The starting design is a 68-residue minibinder that lays its second and third helices across the beta strands of its target, a proteinase inhibitor I42 chagasin domain-containing protein from Siphonobacter. All structures and effects described here are computed predictions of the interface, not measurements.

Target: MKQWSLMGALLLLSVGAWAQGPGRLTLGVGNSREIRLGSNPEMGHQWTYALSDSSIVKITSKYQANKPPRPGAGGEQIYTVKGLRKGTTLWILTYVPPDPTQKPARTVHYLITVH

Starting design: QKKYKIELSKETMTNEQIYEDVLKFIEENADDVSPENFELFKKTLEDPPTKEEFIHFVELIKEFLEKQ

Computed backbone of the complex, before any changes:
Amino acid sequence: MKQWSLMGALLLLSVGAWAQGPGRLTLGVGNSREIRLGSNPEMGHQWTYALSDSSIVKITSKYQANKPPRPGAGGEQIYTVKGLRKGTTLWILTYVPPDPTQKPARTVHYLITVH
Amino acid sequence: QKKYKIELSKETMTNEQIYEDVLKFIEENADDVSPENFELFKKTLEDPPTKEEFIHFVELIKEFLEKQ
């Protein structure tokens, strides 16, 4: 069994084992969590996503424009994650430019744990 | 119990070095990874927006595989 270096052990201690870090979600079966991502669909960008195991959670979303709405001001894509079954899944979200053959403008990742 | 050992905390490694290490790790454990997930992980790692986001995703892949 390989051991982490002293530097690696210090990094693990500094992030705290009990905190939900960036890109980690924990919820119970039947419970929901909400994630908000900046979005500007008037500029032709949109969020898409993939799940490594689609049986673990149900994902729904809606767009909410910033207030007061102005042309080009954008808003938020609001995702609701509902736990369906105990387990884990990776959730990979990509912010796709107007030409979907181009590289994503942003990528966001979550490891979701349903207890 | 499967243990996945990836050294991702070294600040001097390039994204390319880490990418190759992660692909090698996934290939060595391919029996535990569906073809669809392998392609998903590979595609996501190929063009990361930043080094921090790349390392973060690799840590999430490791945790996902450890919990399978």

The binder's Leu40, Phe41, Phe57, Leu60 and Phe64 cover a largely hydrophobic patch that includes the target's Ala50, Leu90, Ile92 and Leu111, with polar contacts around the rim. Each mutant is built on, and compared with, the best design so far.

## Position 63

What does lysine in place of Glu63 do? Predicted affinity decreases sharply. Glutamate forms a salt bridge with the target's Arg24, whereas the mutant has no reliable bound pose. Pairing two positive charges is the likely problem.

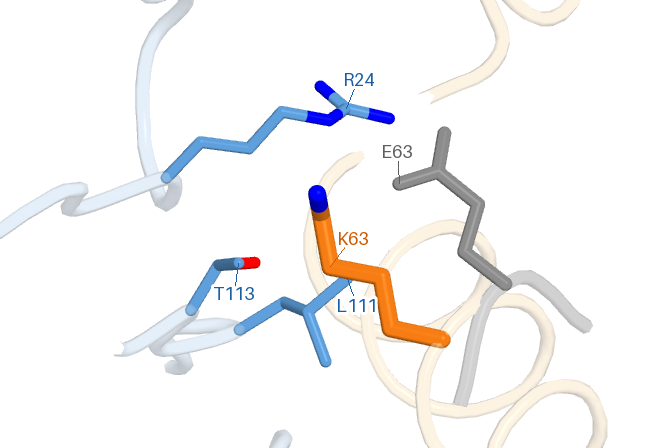
Lysine (orange) in place of Glu63 (gray), overlaid on the earlier pose beside target Arg24 and Leu111 (blue). Throughout, dashed lines are the polar contacts of just the one model drawn; a bond that most other predictions lack is treated as absent in the text.

## Position 60

How does phenylalanine fare in place of Leu60? It is expected to hurt badly. Leucine nestles among the target's Arg24, His109, Tyr110 and Leu111. The mutant cannot be placed confidently, perhaps because a rigid ring crowds this site.

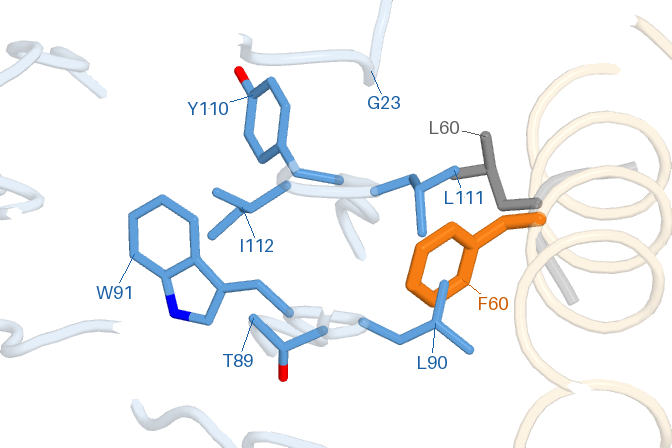
Phenylalanine in place of Leu60, overlaid on the earlier pose near target Leu90, Tyr110 and Leu111.

## Position 56

What about leucine in place of His56? Predicted binding is essentially unchanged, so histidine stays. Its hydrogen bond to the backbone of target Pro22 gives way to glancing contact. The binder shifts and its Leu60 meets target Gly23, possibly compensating.

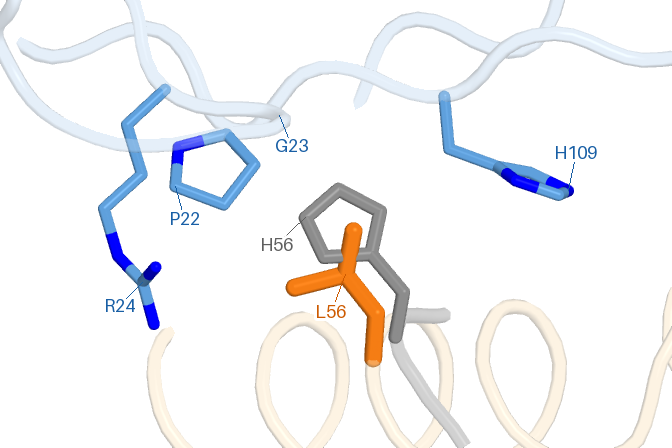
Leucine in place of His56, beside target Pro22, Gly23 and Arg24.

## Positions 56 and 67

What happens with methionine in place of His56 and histidine in place of Lys67? Predicted binding is reduced. His67 still touches target Thr88, but Met56 lacks the hydrogen bond to target Pro22. The binder's Phe64 also loses target Leu111, and its Gln68 no longer bonds to target Thr88. Either substitution could be responsible.

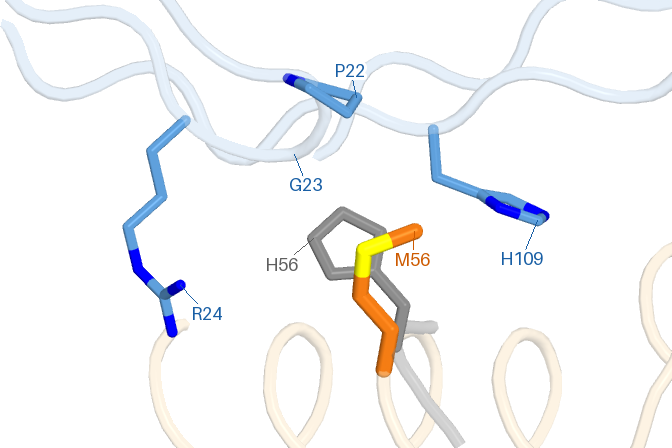
Methionine in place of His56, beside target Pro22 and Gly23.

## Positions 6 and 57

Do valine in place of Ile6 and methionine in place of Phe57 matter? Predicted affinity stays about level, and neither is kept. Position 6 makes no lasting target contact either way. Met57 retains target His109 but loses target Ile92, and packing thins elsewhere too, apparently at little cost.

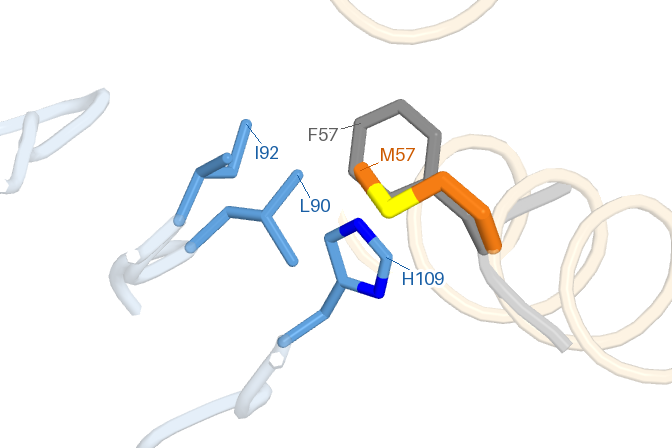
Methionine in place of Phe57, with target Leu90, Ile92 and His109.

## Positions 40 and 57

And threonine in place of Leu40, with isoleucine in place of Phe57? The pair is predicted to impair binding severely, leaving no dependable pose. Both original residues rest on target Ile92. Smaller, beta-branched replacements may cover it poorly or strain the helices, though their effects cannot be separated.

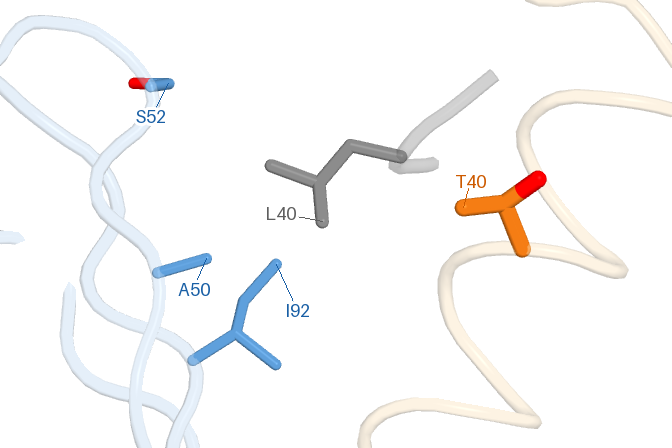
Threonine in place of Leu40, overlaid on the earlier pose near target Ala50 and Ile92.

## Positions 37 and 56

What comes of isoleucine in place of Asn37 plus leucine in place of His56? Predicted affinity decreases. In a shifted pose, Ile37 touches the target's Ala50, Leu51, Ser52 and Ile92, but hydrogen bonds to the target backbone at Ser52 and Pro22 disappear. Since Leu56 alone is neutral, losing Asn37 is the likelier cause.

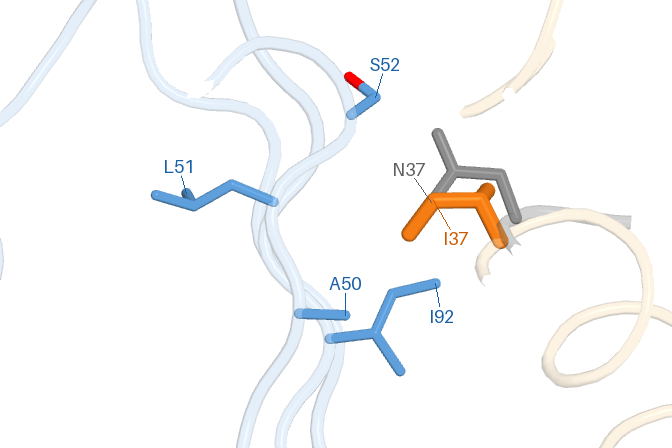
Isoleucine in place of Asn37 near target Ala50 and Ser52, with the old binder overlaid on the new pose.

## Position 40

How does asparagine do in place of Leu40? Predicted binding is greatly reduced, and no convincing complex emerges. Leucine covers the target's Ala50 and Ile92, nonpolar side chains that probably leave an amide without hydrogen-bond partners.

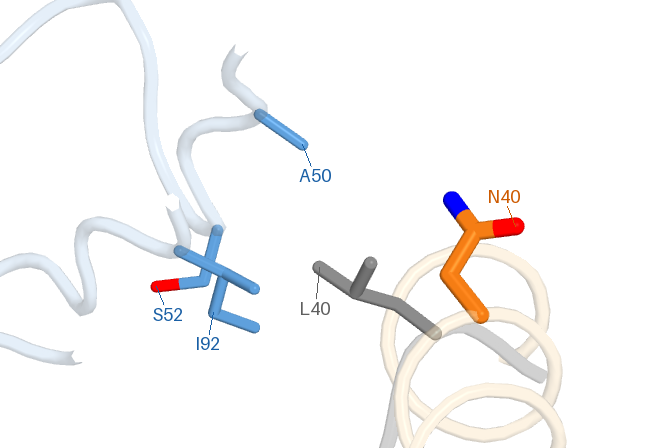
Asparagine in place of Leu40, overlaid on the earlier pose near target Ala50 and Ile92.

## Position 48

What follows from asparagine in place of Pro48? Predicted binding is improved, making this the best design so far. The loop proline has no consistent target contact, while asparagine lies against target Lys103, and the binder's Asp47 now packs against target Pro104 instead. Removing proline's backbone constraint may let the loop settle closer.

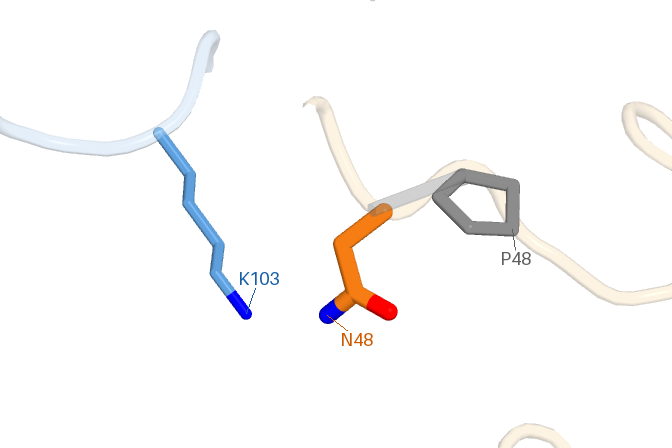
Asparagine in place of Pro48, beside target Lys103.

## Position 46

Does arginine in place of Glu46 make a difference? Predicted binding is much the same, so glutamate remains. Either residue only grazes target Lys103, which may explain the indifference to charge. New contacts from the binder's Asn48 and Glu53 to target Thr107 bring no clear gain.

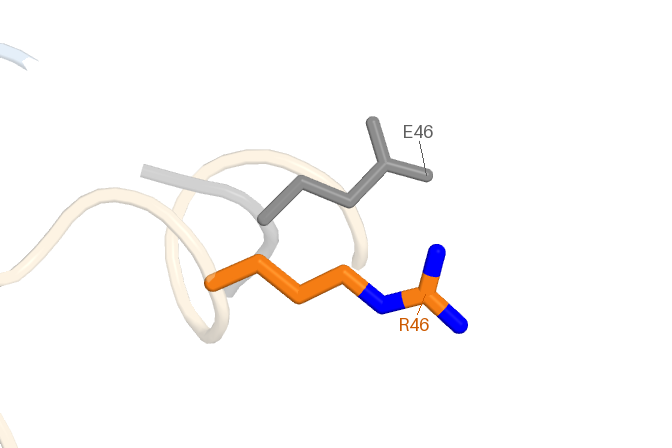
Arginine in place of Glu46, with no target residue near enough to draw.

## Positions 6 and 37

What about tyrosine in place of Ile6 and aspartate in place of Asn37? Together they are expected to hurt greatly, and the pose becomes uncertain. Aspartate cannot donate a side-chain hydrogen bond, which could break the link to target Ser52's backbone. Tyrosine, at a position outside the interface, might instead disturb the binder's fold.

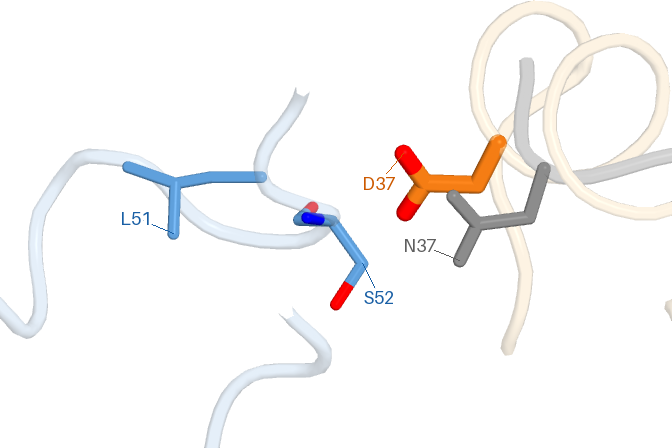
Aspartate in place of Asn37, with target Leu51 and Ser52.

## Position 61

What does leucine in place of Ile61 do? Predicted affinity increases, and the substitution is carried forward. Both side chains merely brush target Leu90, but the binder's Leu60 picks up target Leu111, a contact also seen at the start. Leucine suits helices better and may help seat this one.

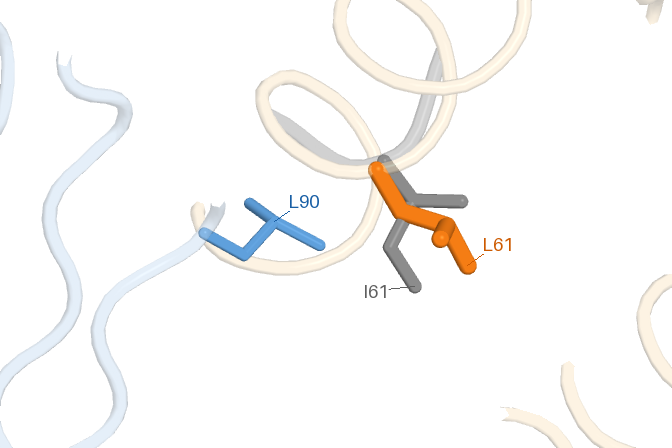
Leucine in place of Ile61, beside target Leu90.

## Position 64

How does tryptophan fare in place of Phe64? It is predicted to impair binding heavily. Phenylalanine sits among the target's Ser52, Thr88, Thr89, Leu90 and Leu111. The mutant yields no trustworthy pose, so its contacts cannot explain the drop.

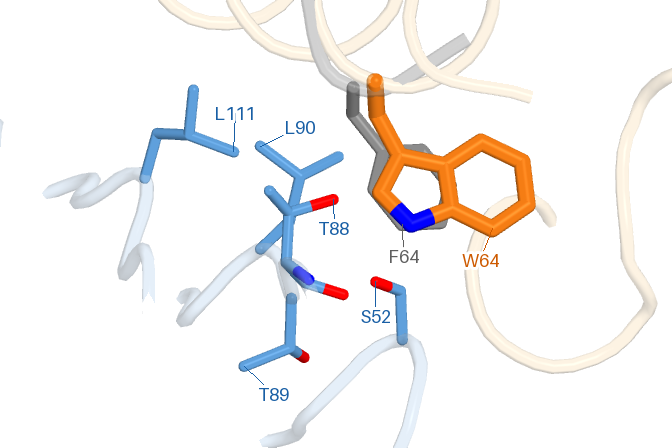
Tryptophan in place of Phe64, overlaid on the earlier pose near target Ser52, Thr88 and Leu90.

## Position 64 again

And histidine in place of Phe64? Predicted affinity decreases steeply. Histidine hydrogen-bonds to the target's Ser52 and Thr88 but loses its Leu111. The binder shifts, shedding contacts made by its own Leu40, Thr44 and Asn48. Polar bonds seem a poor trade for broad hydrophobic coverage here.

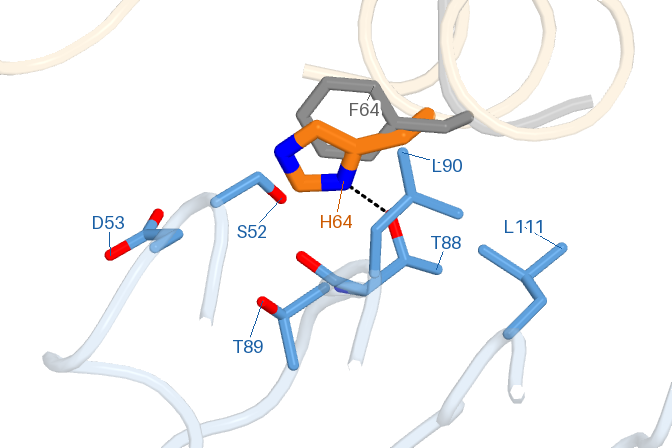
Histidine in place of Phe64, with target Ser52, Thr88 and Leu111.

## Positions 47 and 63

What happens with histidine in place of Asp47 and tyrosine in place of Glu63? Predicted binding is strongly reduced, with no clear docking arrangement. Asp47 touches target Pro104, while Glu63 pairs with target Arg24. Losing that salt bridge would fit the Lys63 result, although His47 may contribute.

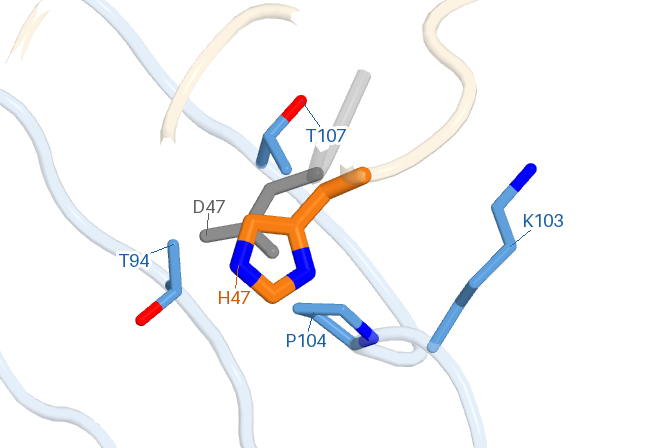
Histidine in place of Asp47, overlaid on the earlier pose near target Lys103 and Pro104.

## Position 53

What is the effect of tyrosine in place of Glu53? It is expected to hurt. Glutamate hydrogen-bonds to target Thr107, which tyrosine only skims, and the binder's Asn48 loses its bond to target His109. Contacts gained elsewhere apparently cannot replace this polar network.

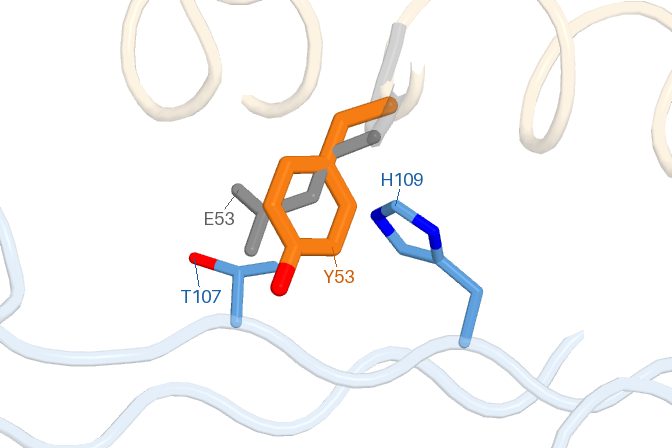
Tyrosine in place of Glu53, beside target Thr107 and His109.

## Positions 54 and 64

What comes of lysine in place of Phe54 with tryptophan in place of Phe64? Predicted binding is improved, and both are kept. Trp64 retains phenylalanine's packing partners and adds hydrogen bonds to the target's Ser52 and Thr88 backbone. The binder's His56, Leu61 and Gln68 gain contacts, while its Leu40 and Phe57 lose some.

Position 54 has no persistent target contact before or after, yet tryptophan without Lys54 is predicted to be very damaging. Lysine may alter how the helices settle, but the contacts do not show how, and it is never tested alone.

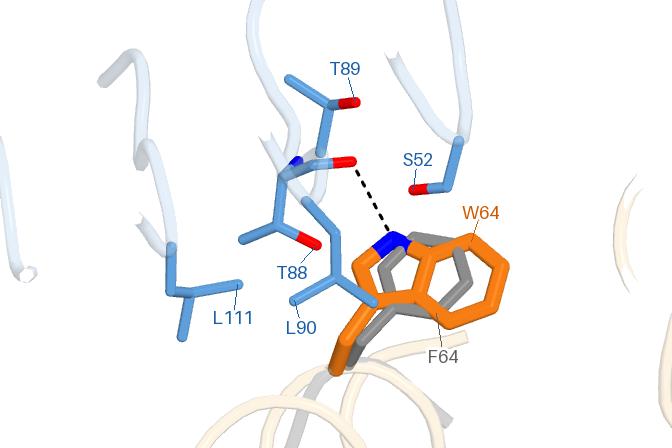
Tryptophan in place of Phe64, with target Ser52, Thr88, Leu90 and Leu111.

## What this target wants

That last mutant is the best design overall. It carries Asn48, Lys54, Leu61 and Trp64, and its predicted binding is far better than the starting design's.

Final design: QKKYKIELSKETMTNEQIYEDVLKFIEENADDVSPENFELFKKTLEDNPTKEEKIHFVELLKEWLEKQ

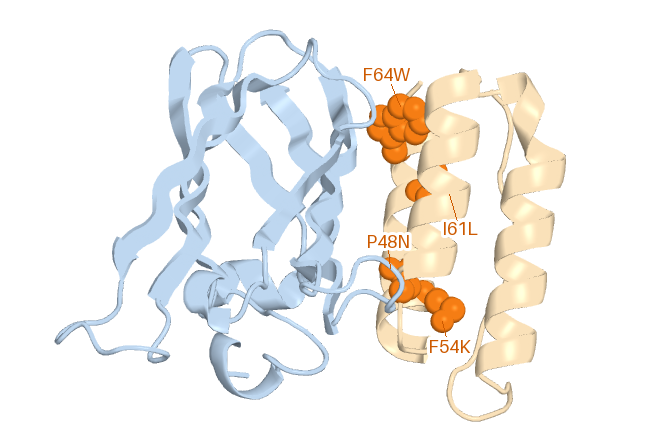
The final complex, with the target pale blue, the binder pale orange and side chains that differ from the start as orange spheres.

The predictions favor a hydrophobic center: leucines at binder positions 40, 60 and 61, over the target's Ile92, Leu111 and Leu90, and a large aromatic at 64. Phenylalanine serves there, while tryptophan is favored only alongside Lys54.

Around that center, they favor Glu63 facing target Arg24, Asn37 bonding to the backbone of target Ser52, and Asn48 and Glu53 engaging the target strand that carries Thr107 and His109. The binder tolerates Arg46, Leu56 or, alongside Val6, Met57.

The predictions argue against a polar residue at binder position 40, a bulky ring at 60 or 53, histidine at 64 and a positive charge at 63. They also discourage trading Asn37's hydrogen bond for extra packing.